Q: A tryptophan on one of the target's helices sits among other aromatic side chains at this site. The target is a NIPSNAP domain-containing protein from a Deltaproteobacteria bacterium, and the binder is a nanobody, numbered sequentially.

Target: MIYFVHEFDRRLEVSDVQMIEIYRALAEGWEKAWPSNRLLGFFSRRYGLGPDPQYMAIWEMPNFAAFDEWRGQWDRVKDFMQKPEDDFHNAVVHERGRVVEKLFP

Starting binder: QVQLVESGGGLVQPGRSLRLSCAASGYDLGYVFSAWYRQAPGKQRELVASIHFSGNKAYADSVKGRFTISRDNGKNTVYLQMNSLKPEDTAVYYCNVGNKEYWGQGTQVTVSS

Predicted structure:
């Protein structure tokens, strides 16, 4: 299992409720399109000062090949993903991503 | 630190092609939006093309059918292929990563006879 950590801030004109709804729609579309990839959680920094970005999503997937498929098959999914992707693009700034492995005792 | 190095600009005749490159270091382009913006003298900076890590691409109406954005994840580089160039395409072209998170220094494209 590998994990994709997706972080971003919302634009000032986008409310917290709107950001949650936008990411929910995006995540539902991605899980439908790639059933092996799963949103483990969508988190927001609350209650004080901290580093940007404010929002963090953690995705679980079988291996890096699954991530490459996610990145390489837009034509297959564009008819239903176009709107969620565009809404996300228009709502966020300071987008960051990384792929990590879970290290355990 | 994150660095974006643009290249491929220059002076060309109308109808010719150029390919702009934006090579990133310290940051992986394959996880975020990447975009090309341009700014002509006396005009505001405008979005030309964008690509999301998912492969979602978008283009300004003025460049559709002539320009193509692409990404090479192995080289951590985003490209703008500019075909059928017009004098109106003359501008400084900027690479942008992470939806305004990071900007390149810009590369000049001049289209004239």
């Amino acid at each position: 299992m590998i994990y994709f950590v997706h972080e971003f801030d919302r634009r000032l004109e986008v409310s917290d409720v709107q950001m949650i709804e936008i990411y929910r729609a995006l995540a539902e579309g991605w899980e439908k399109a790639w059933p092996s990839n799963r949103l483990l959680g969508f988190f927001s920094r609350r209650y004080g000062l901290g580093p940007d970005p404010q929002y963090m999503a953690i995705w679980e997937m079988p291996n890096f090949a699954a991530f490459d498929e996610w990145r390489g098959q837009w034509d297959r999914v564009k008819d239903f993903m176009q709107k969620p992707e565009d809404d996300f693009h228009n709502a966020v700034v300071h987008e960051r991503g990384r792929v990590v492995e879970k290290l355990f005792p | 630190q994150v660095q974006l190095v643009e290249s491929g600009g220059g002076l060309v005749q109308p109808g010719r092609s150029l390919r702009l490159s934006c090579a990133a270091s310290g940051y992986d382009l394959g996880y975020v939006f990447s975009a090309w913006y341009r700014q002509a003298p006396g005009k505001q900076r405008e979005l030309v093309a964008s690509i999301h890590f998912s492969g979602n691409k978008a283009y300004a109406d003025s460049v559709k059918g002539r320009f193509t954005i692409s990404r090479d994840n192995g080289k951590n580089t985003v490209y703008l292929q500019m075909n059928s160039l017009k004098p109106e395409d003359t501008a400084v072209y900027y690479c942008n990563v992470g939806n305004k998170e990071y900007w390149g220094q810009g590369t000049q494209v001049t289209v004239s006879s």

How do they meet?

A: All structures and binding effects here are computed estimates, untested by experiment. That tryptophan, target W30, meets the binder's CDR2, which also reaches target E85. CDR1 lies against target F4, F67 and the strand from R96 to V99, while CDR3 pairs with the backbone of target H94 and E95.

Q: Do G30F and V32F in CDR1 strengthen the binder's hold?

A: No, predicted binding gets weaker. Originally, binder G30 hydrogen-bonds through its backbone to target R71, and binder V32 rests against target E95 and R96. Two added rings may crowd this stretch, but the variant has no reliable placement to confirm that.

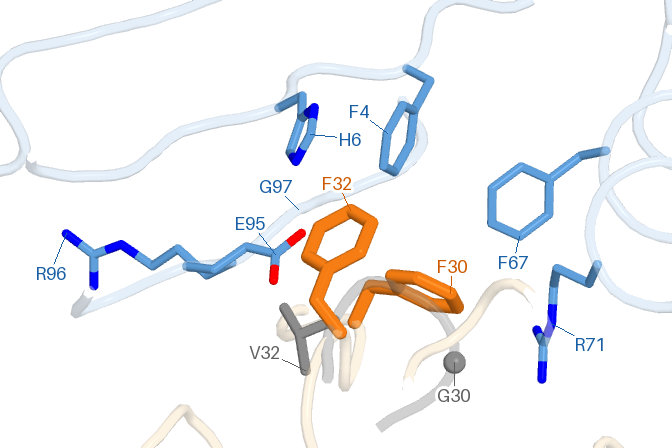
G30F and V32F near target R71, E95 and R96, with old side chains gray, new ones orange and target residues blue. Each close-up shows one of several predicted models, with close polar atoms joined by dashes; a bond that most other predictions lack is treated as absent in the text.

Q: Where does L29D with V32F land relative to the current lead?

A: Below it in predicted binding, with an uncertain pose. Binder L29 has no lasting target contact to lose, so suspicion falls on the recurring V32F, although aspartate could also unsettle CDR1.

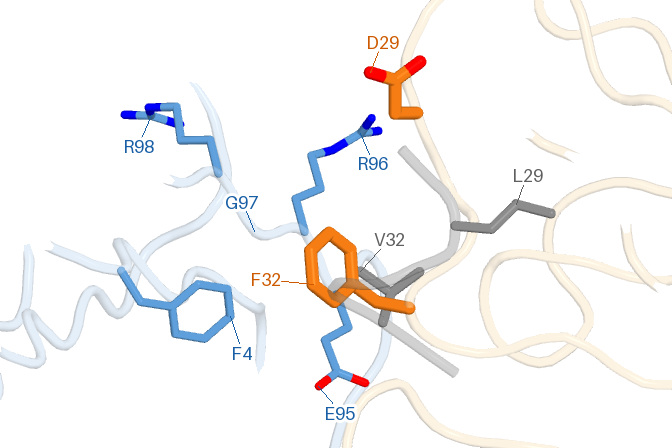
L29D and V32F near target E95, R96 and G97.

Q: Do Y31P and F33L disrupt association?

A: Yes, predicted association is disrupted, and the new contacts are unclear. Binder Y31 spans target F4, F67, G97, R98 and V99, while binder F33 lies against target F88, H89 and E95. Proline removes a broad ring and constrains the backbone, a plausible cost that cannot be separated from F33L here.

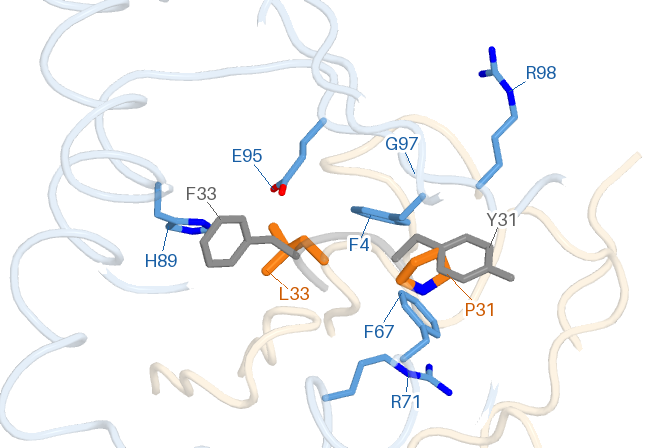
Y31P and F33L near target F4, F67, H89 and E95.

Q: How do S54T and N56G in CDR2 rate: better binder, worse or equivalent?

A: A far better binder, as modeled, and this becomes the current lead. Binder T54 keeps serine's hydrogen bond to target E85 and adds packing against target W30 and E85, as suits its extra methyl. Binder G56 gives up asparagine's bonds to target Q82 and D86 and only grazes target W74, but the backbone of binder K57 now bonds to target Q82. Glycine may let the loop settle closer; either replacement could drive the gain.

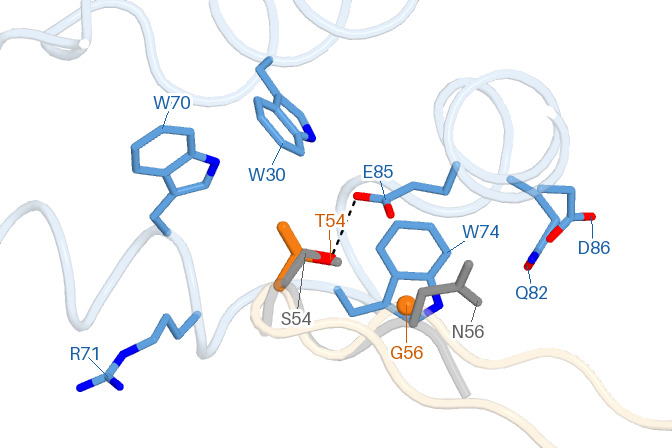
S54T and N56G near target W30, W74, Q82 and E85.

Q: Do G55P and G56L make it a better binder?

A: No, a far worse one by prediction, with no dependable pose. Both binder glycines skim target W74, and G55 also brushes target R71. Their value may lie in allowing backbone angles that proline and leucine resist.

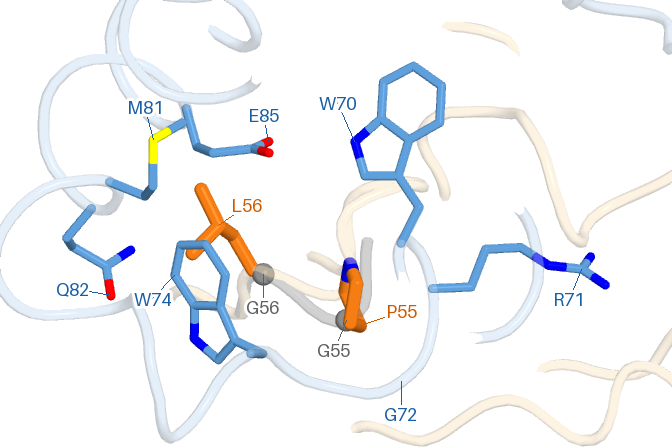
G55P and G56L, overlaid on the lead's pose, near target R71 and W74.

Q: Would F33L and G98N be worth keeping?

A: No, predicted binding declines sharply, and the placement is uncertain. Binder F33 and CDR3's G98 both hydrogen-bond through their backbones to target E95, and G98 also pairs with target H94. A side chain at 98 might disturb that close approach.

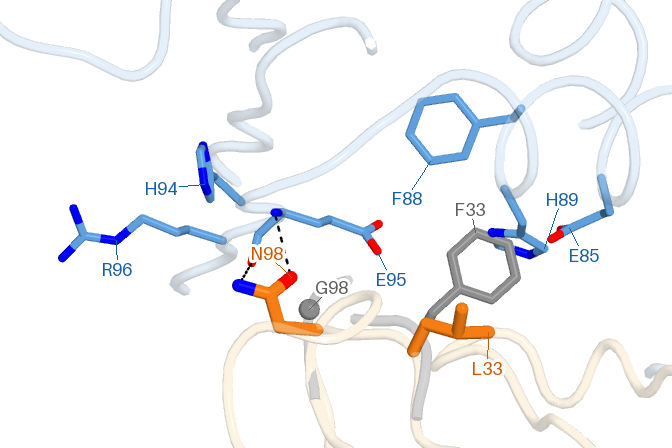
F33L and G98N near target F88, H89, H94 and E95.

Q: Do G30S and H52D tighten the hold?

A: No, predicted binding is much weaker, and no trustworthy pose emerges. Besides altering the glycine beside target R71, this removes binder H52, which touches target W30 and F88 and hydrogen-bonds to target E85 and E95. Those glutamates would probably repel an aspartate.

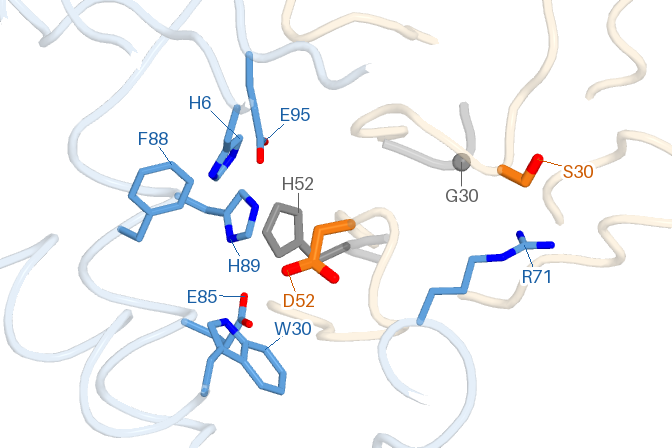
G30S and H52D near target R71, E85 and E95.

Q: Where does Y31K with F53V land?

A: Far below the current lead in predicted binding, with its contacts unresolved. Binder F53 sits among target F4, W30, F67, W70 and R71, next to the surface binder Y31 covers. Lysine and valine probably fill this largely aromatic patch poorly.

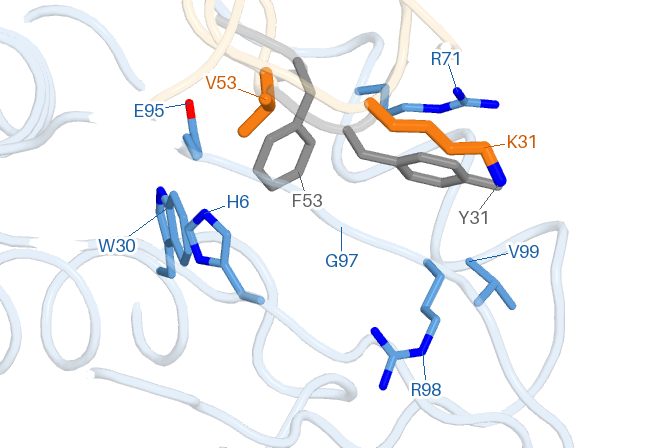
Y31K and F53V, overlaid on the lead's pose, near target W30, R71 and V99.

Q: Do Y31Q and V32L disturb association?

A: Yes, severely, in the prediction. Binder Q31 retains only target G97 from tyrosine's broad footprint, and binder L32 touches target R96 but not E95. Binder Y27 and F33 lose their hydrogen bonds to target E95, and F33 leaves target F88, suggesting that CDR1 loosens as a whole.

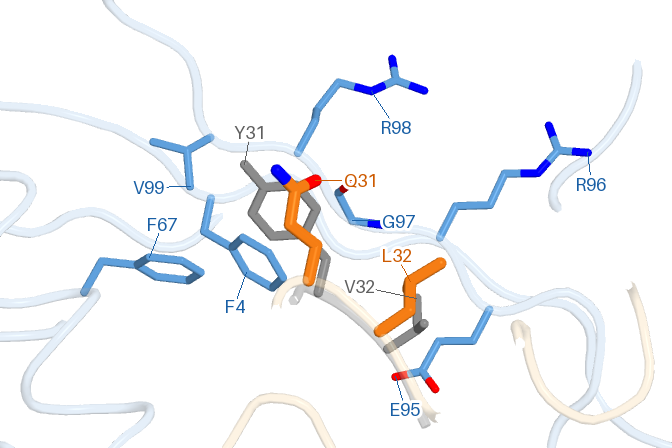
Y31Q and V32L near target F67, E95, R96 and G97.

Q: Are S50L and G55L better, worse or equivalent?

A: Far worse for predicted binding. Binder S50 only brushes target H89, as binder G55 does target R71 and W74. Leucines might crowd these spots, but without a credible pose, contacts do not explain the loss.

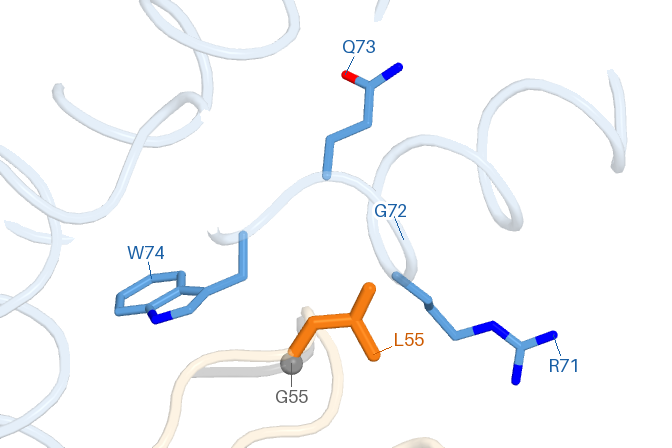
G55L, overlaid on the lead's pose, near target R71, G72 and W74.

Q: Do V32F and H52R improve the binder?

A: No, it is predicted to be much worse. Binder R52 forms a salt bridge with target E85 and touches target H89, but loses histidine's contacts with target W30, F88 and E95. Binder F32 trades target E95 and R96 for G97, while binder Y31 shifts from target F4 and G97 toward F64 and R71. The salt bridge apparently cannot offset these changes.

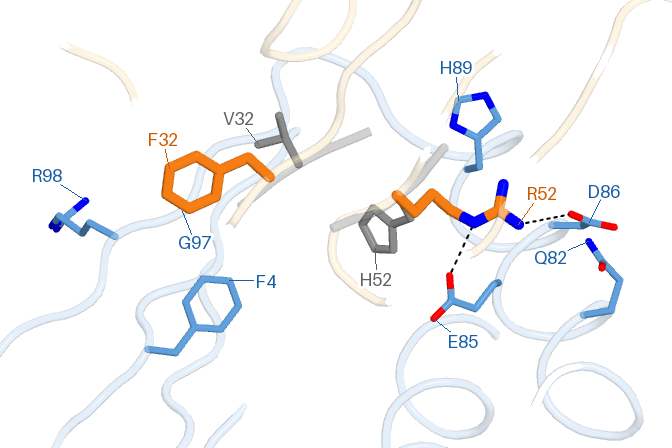
V32F and H52R near target E85, H89 and G97.

Q: If G30N and G98N were adopted, would they be worth keeping?

A: No, predicted binding declines. Binder N30 keeps the backbone bond to target R71. Binder N98 still bonds to target E95, but glycine's backbone pairing with target H94 and E95 is gone. Binder V32 loses target E95 and R96, and binder Y31 loses target R98. New packing of binder F53 on target H6 and binder T54 on target W70 seems insufficient compensation.

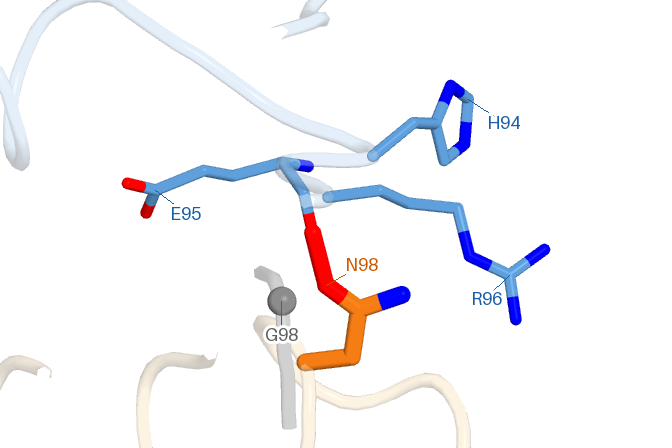
G98N near target H94, E95 and R96.

Q: Do G55V and G56W strengthen binding?

A: No, predicted binding weakens greatly, and the pose is doubtful. These binder positions lie near target W74, but a branched side chain and a large ring may distort the turn that glycines accommodate.

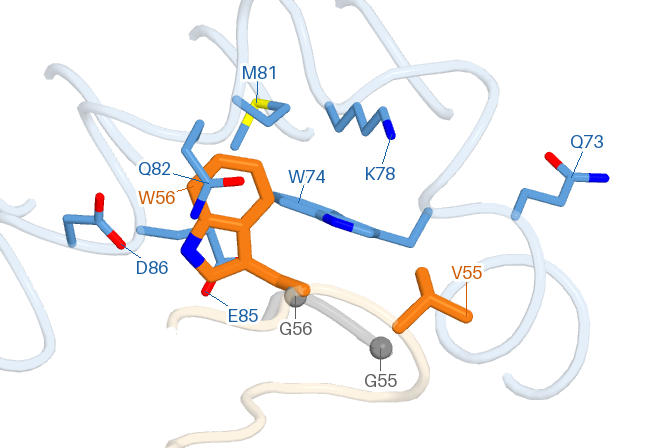
G55V and G56W, overlaid on the lead's pose, near target W74 and Q82.

Q: Where does G30Y with F53W stand against the current lead?

A: Far below it in predicted binding, with no clear placement. Tryptophan keeps binder position 53 aromatic but may be too large for the space between target W30, F67 and W70. Tyrosine beside target R71 could equally be responsible.

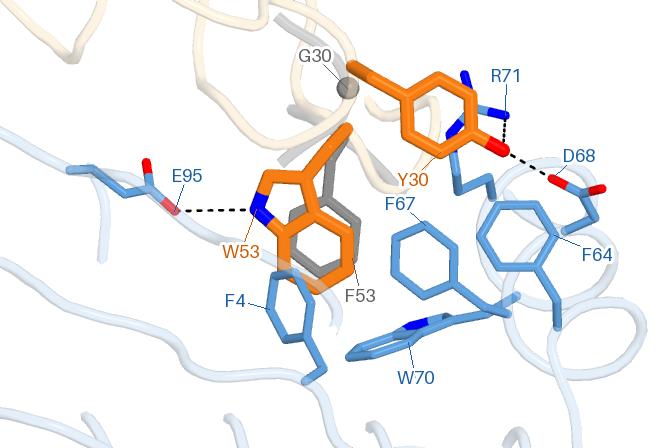
G30Y and F53W near target F67, W70 and R71.

Q: Do Y31P and V32F disrupt association?

A: Yes, heavily, by prediction, and the pose is unreliable. Both replacements appear in earlier losing variants. Together they probably spoil CDR1's fit along target E95 to V99.

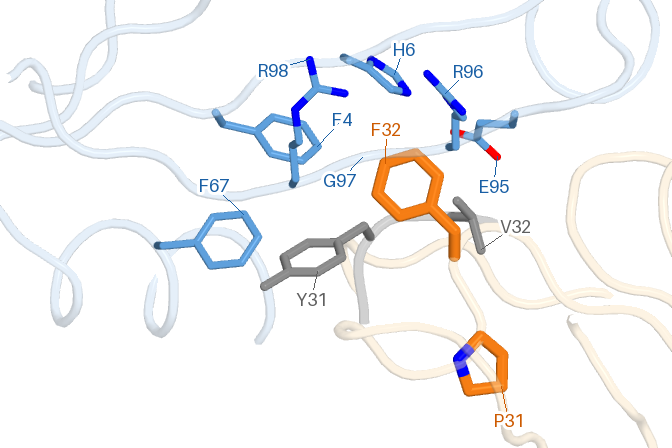
Y31P and V32F, overlaid on the lead's pose, near target F67, R96 and G97.

Q: How do F33L and H52Y rate: better, worse or equivalent?

A: Far better for predicted binding, making this the current lead. Binder L33 lets go of target F88 but keeps target H89 and the backbone bond to target E95. Binder Y52 lies against target E85 and H89 and hydrogen-bonds to target D86, replacing histidine's bonds to E85 and E95. Binder Y27 switches its bond from target E95 to G97, and binder Y31 loses target F4. The smaller leucine may make room for tyrosine. F33L's earlier losses could therefore reflect its partners or the absence of Y52; neither replacement is isolated.

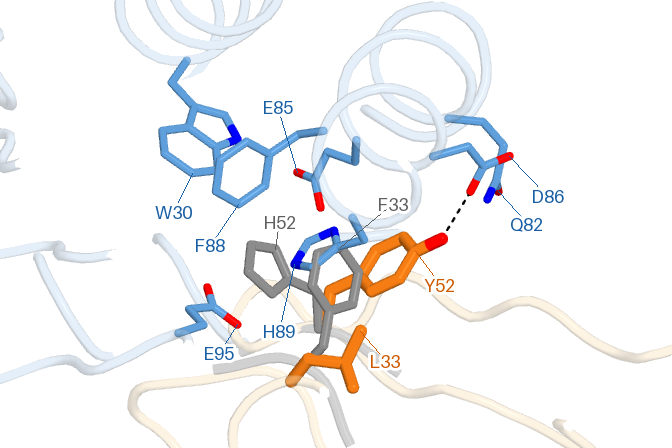
F33L and H52Y near target E85, D86, H89 and E95.

Q: Which design is best overall?

A: The one carrying F33L, H52Y, S54T and N56G. Its predicted binding is far better than the start's, and its interface is modeled with confidence.

Final binder: QVQLVESGGGLVQPGRSLRLSCAASGYDLGYVLSAWYRQAPGKQRELVASIYFTGGKAYADSVKGRFTISRDNGKNTVYLQMNSLKPEDTAVYYCNVGNKEYWGQGTQVTVSS

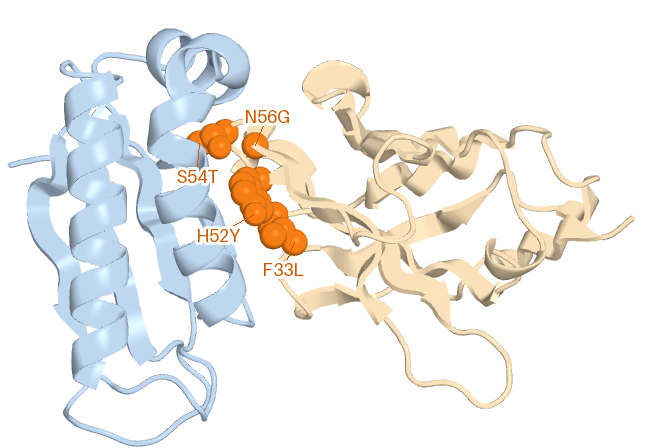
The final complex, with the target pale blue, the binder pale orange and side chains changed from the start as orange spheres.

Q: What does this target want from a binder?

A: The predictions favor binder Y31 across target F67 and G97 to V99, binder F53 among target F4, W30, F67 and W70, and a compact V32 against target E95 and R96. Along the helix bearing target E85, D86 and H89, they favor binder Y52 paired with L33, and T54 paired with G56, combining packing with uncharged hydrogen-bond donors. Binder G30 and G98 supply backbone bonds, while binder N99 and E101, never varied, hold target H94, with E101 also forming a salt bridge to target R96.

The predictions disfavor replacing the binder's glycines at 30, 55 and 98, adding bulk at 32 or 56, removing the ring at 31, resizing F53 and placing a charge at 52. Since every variant changes two positions, these preferences are inferences from pairs.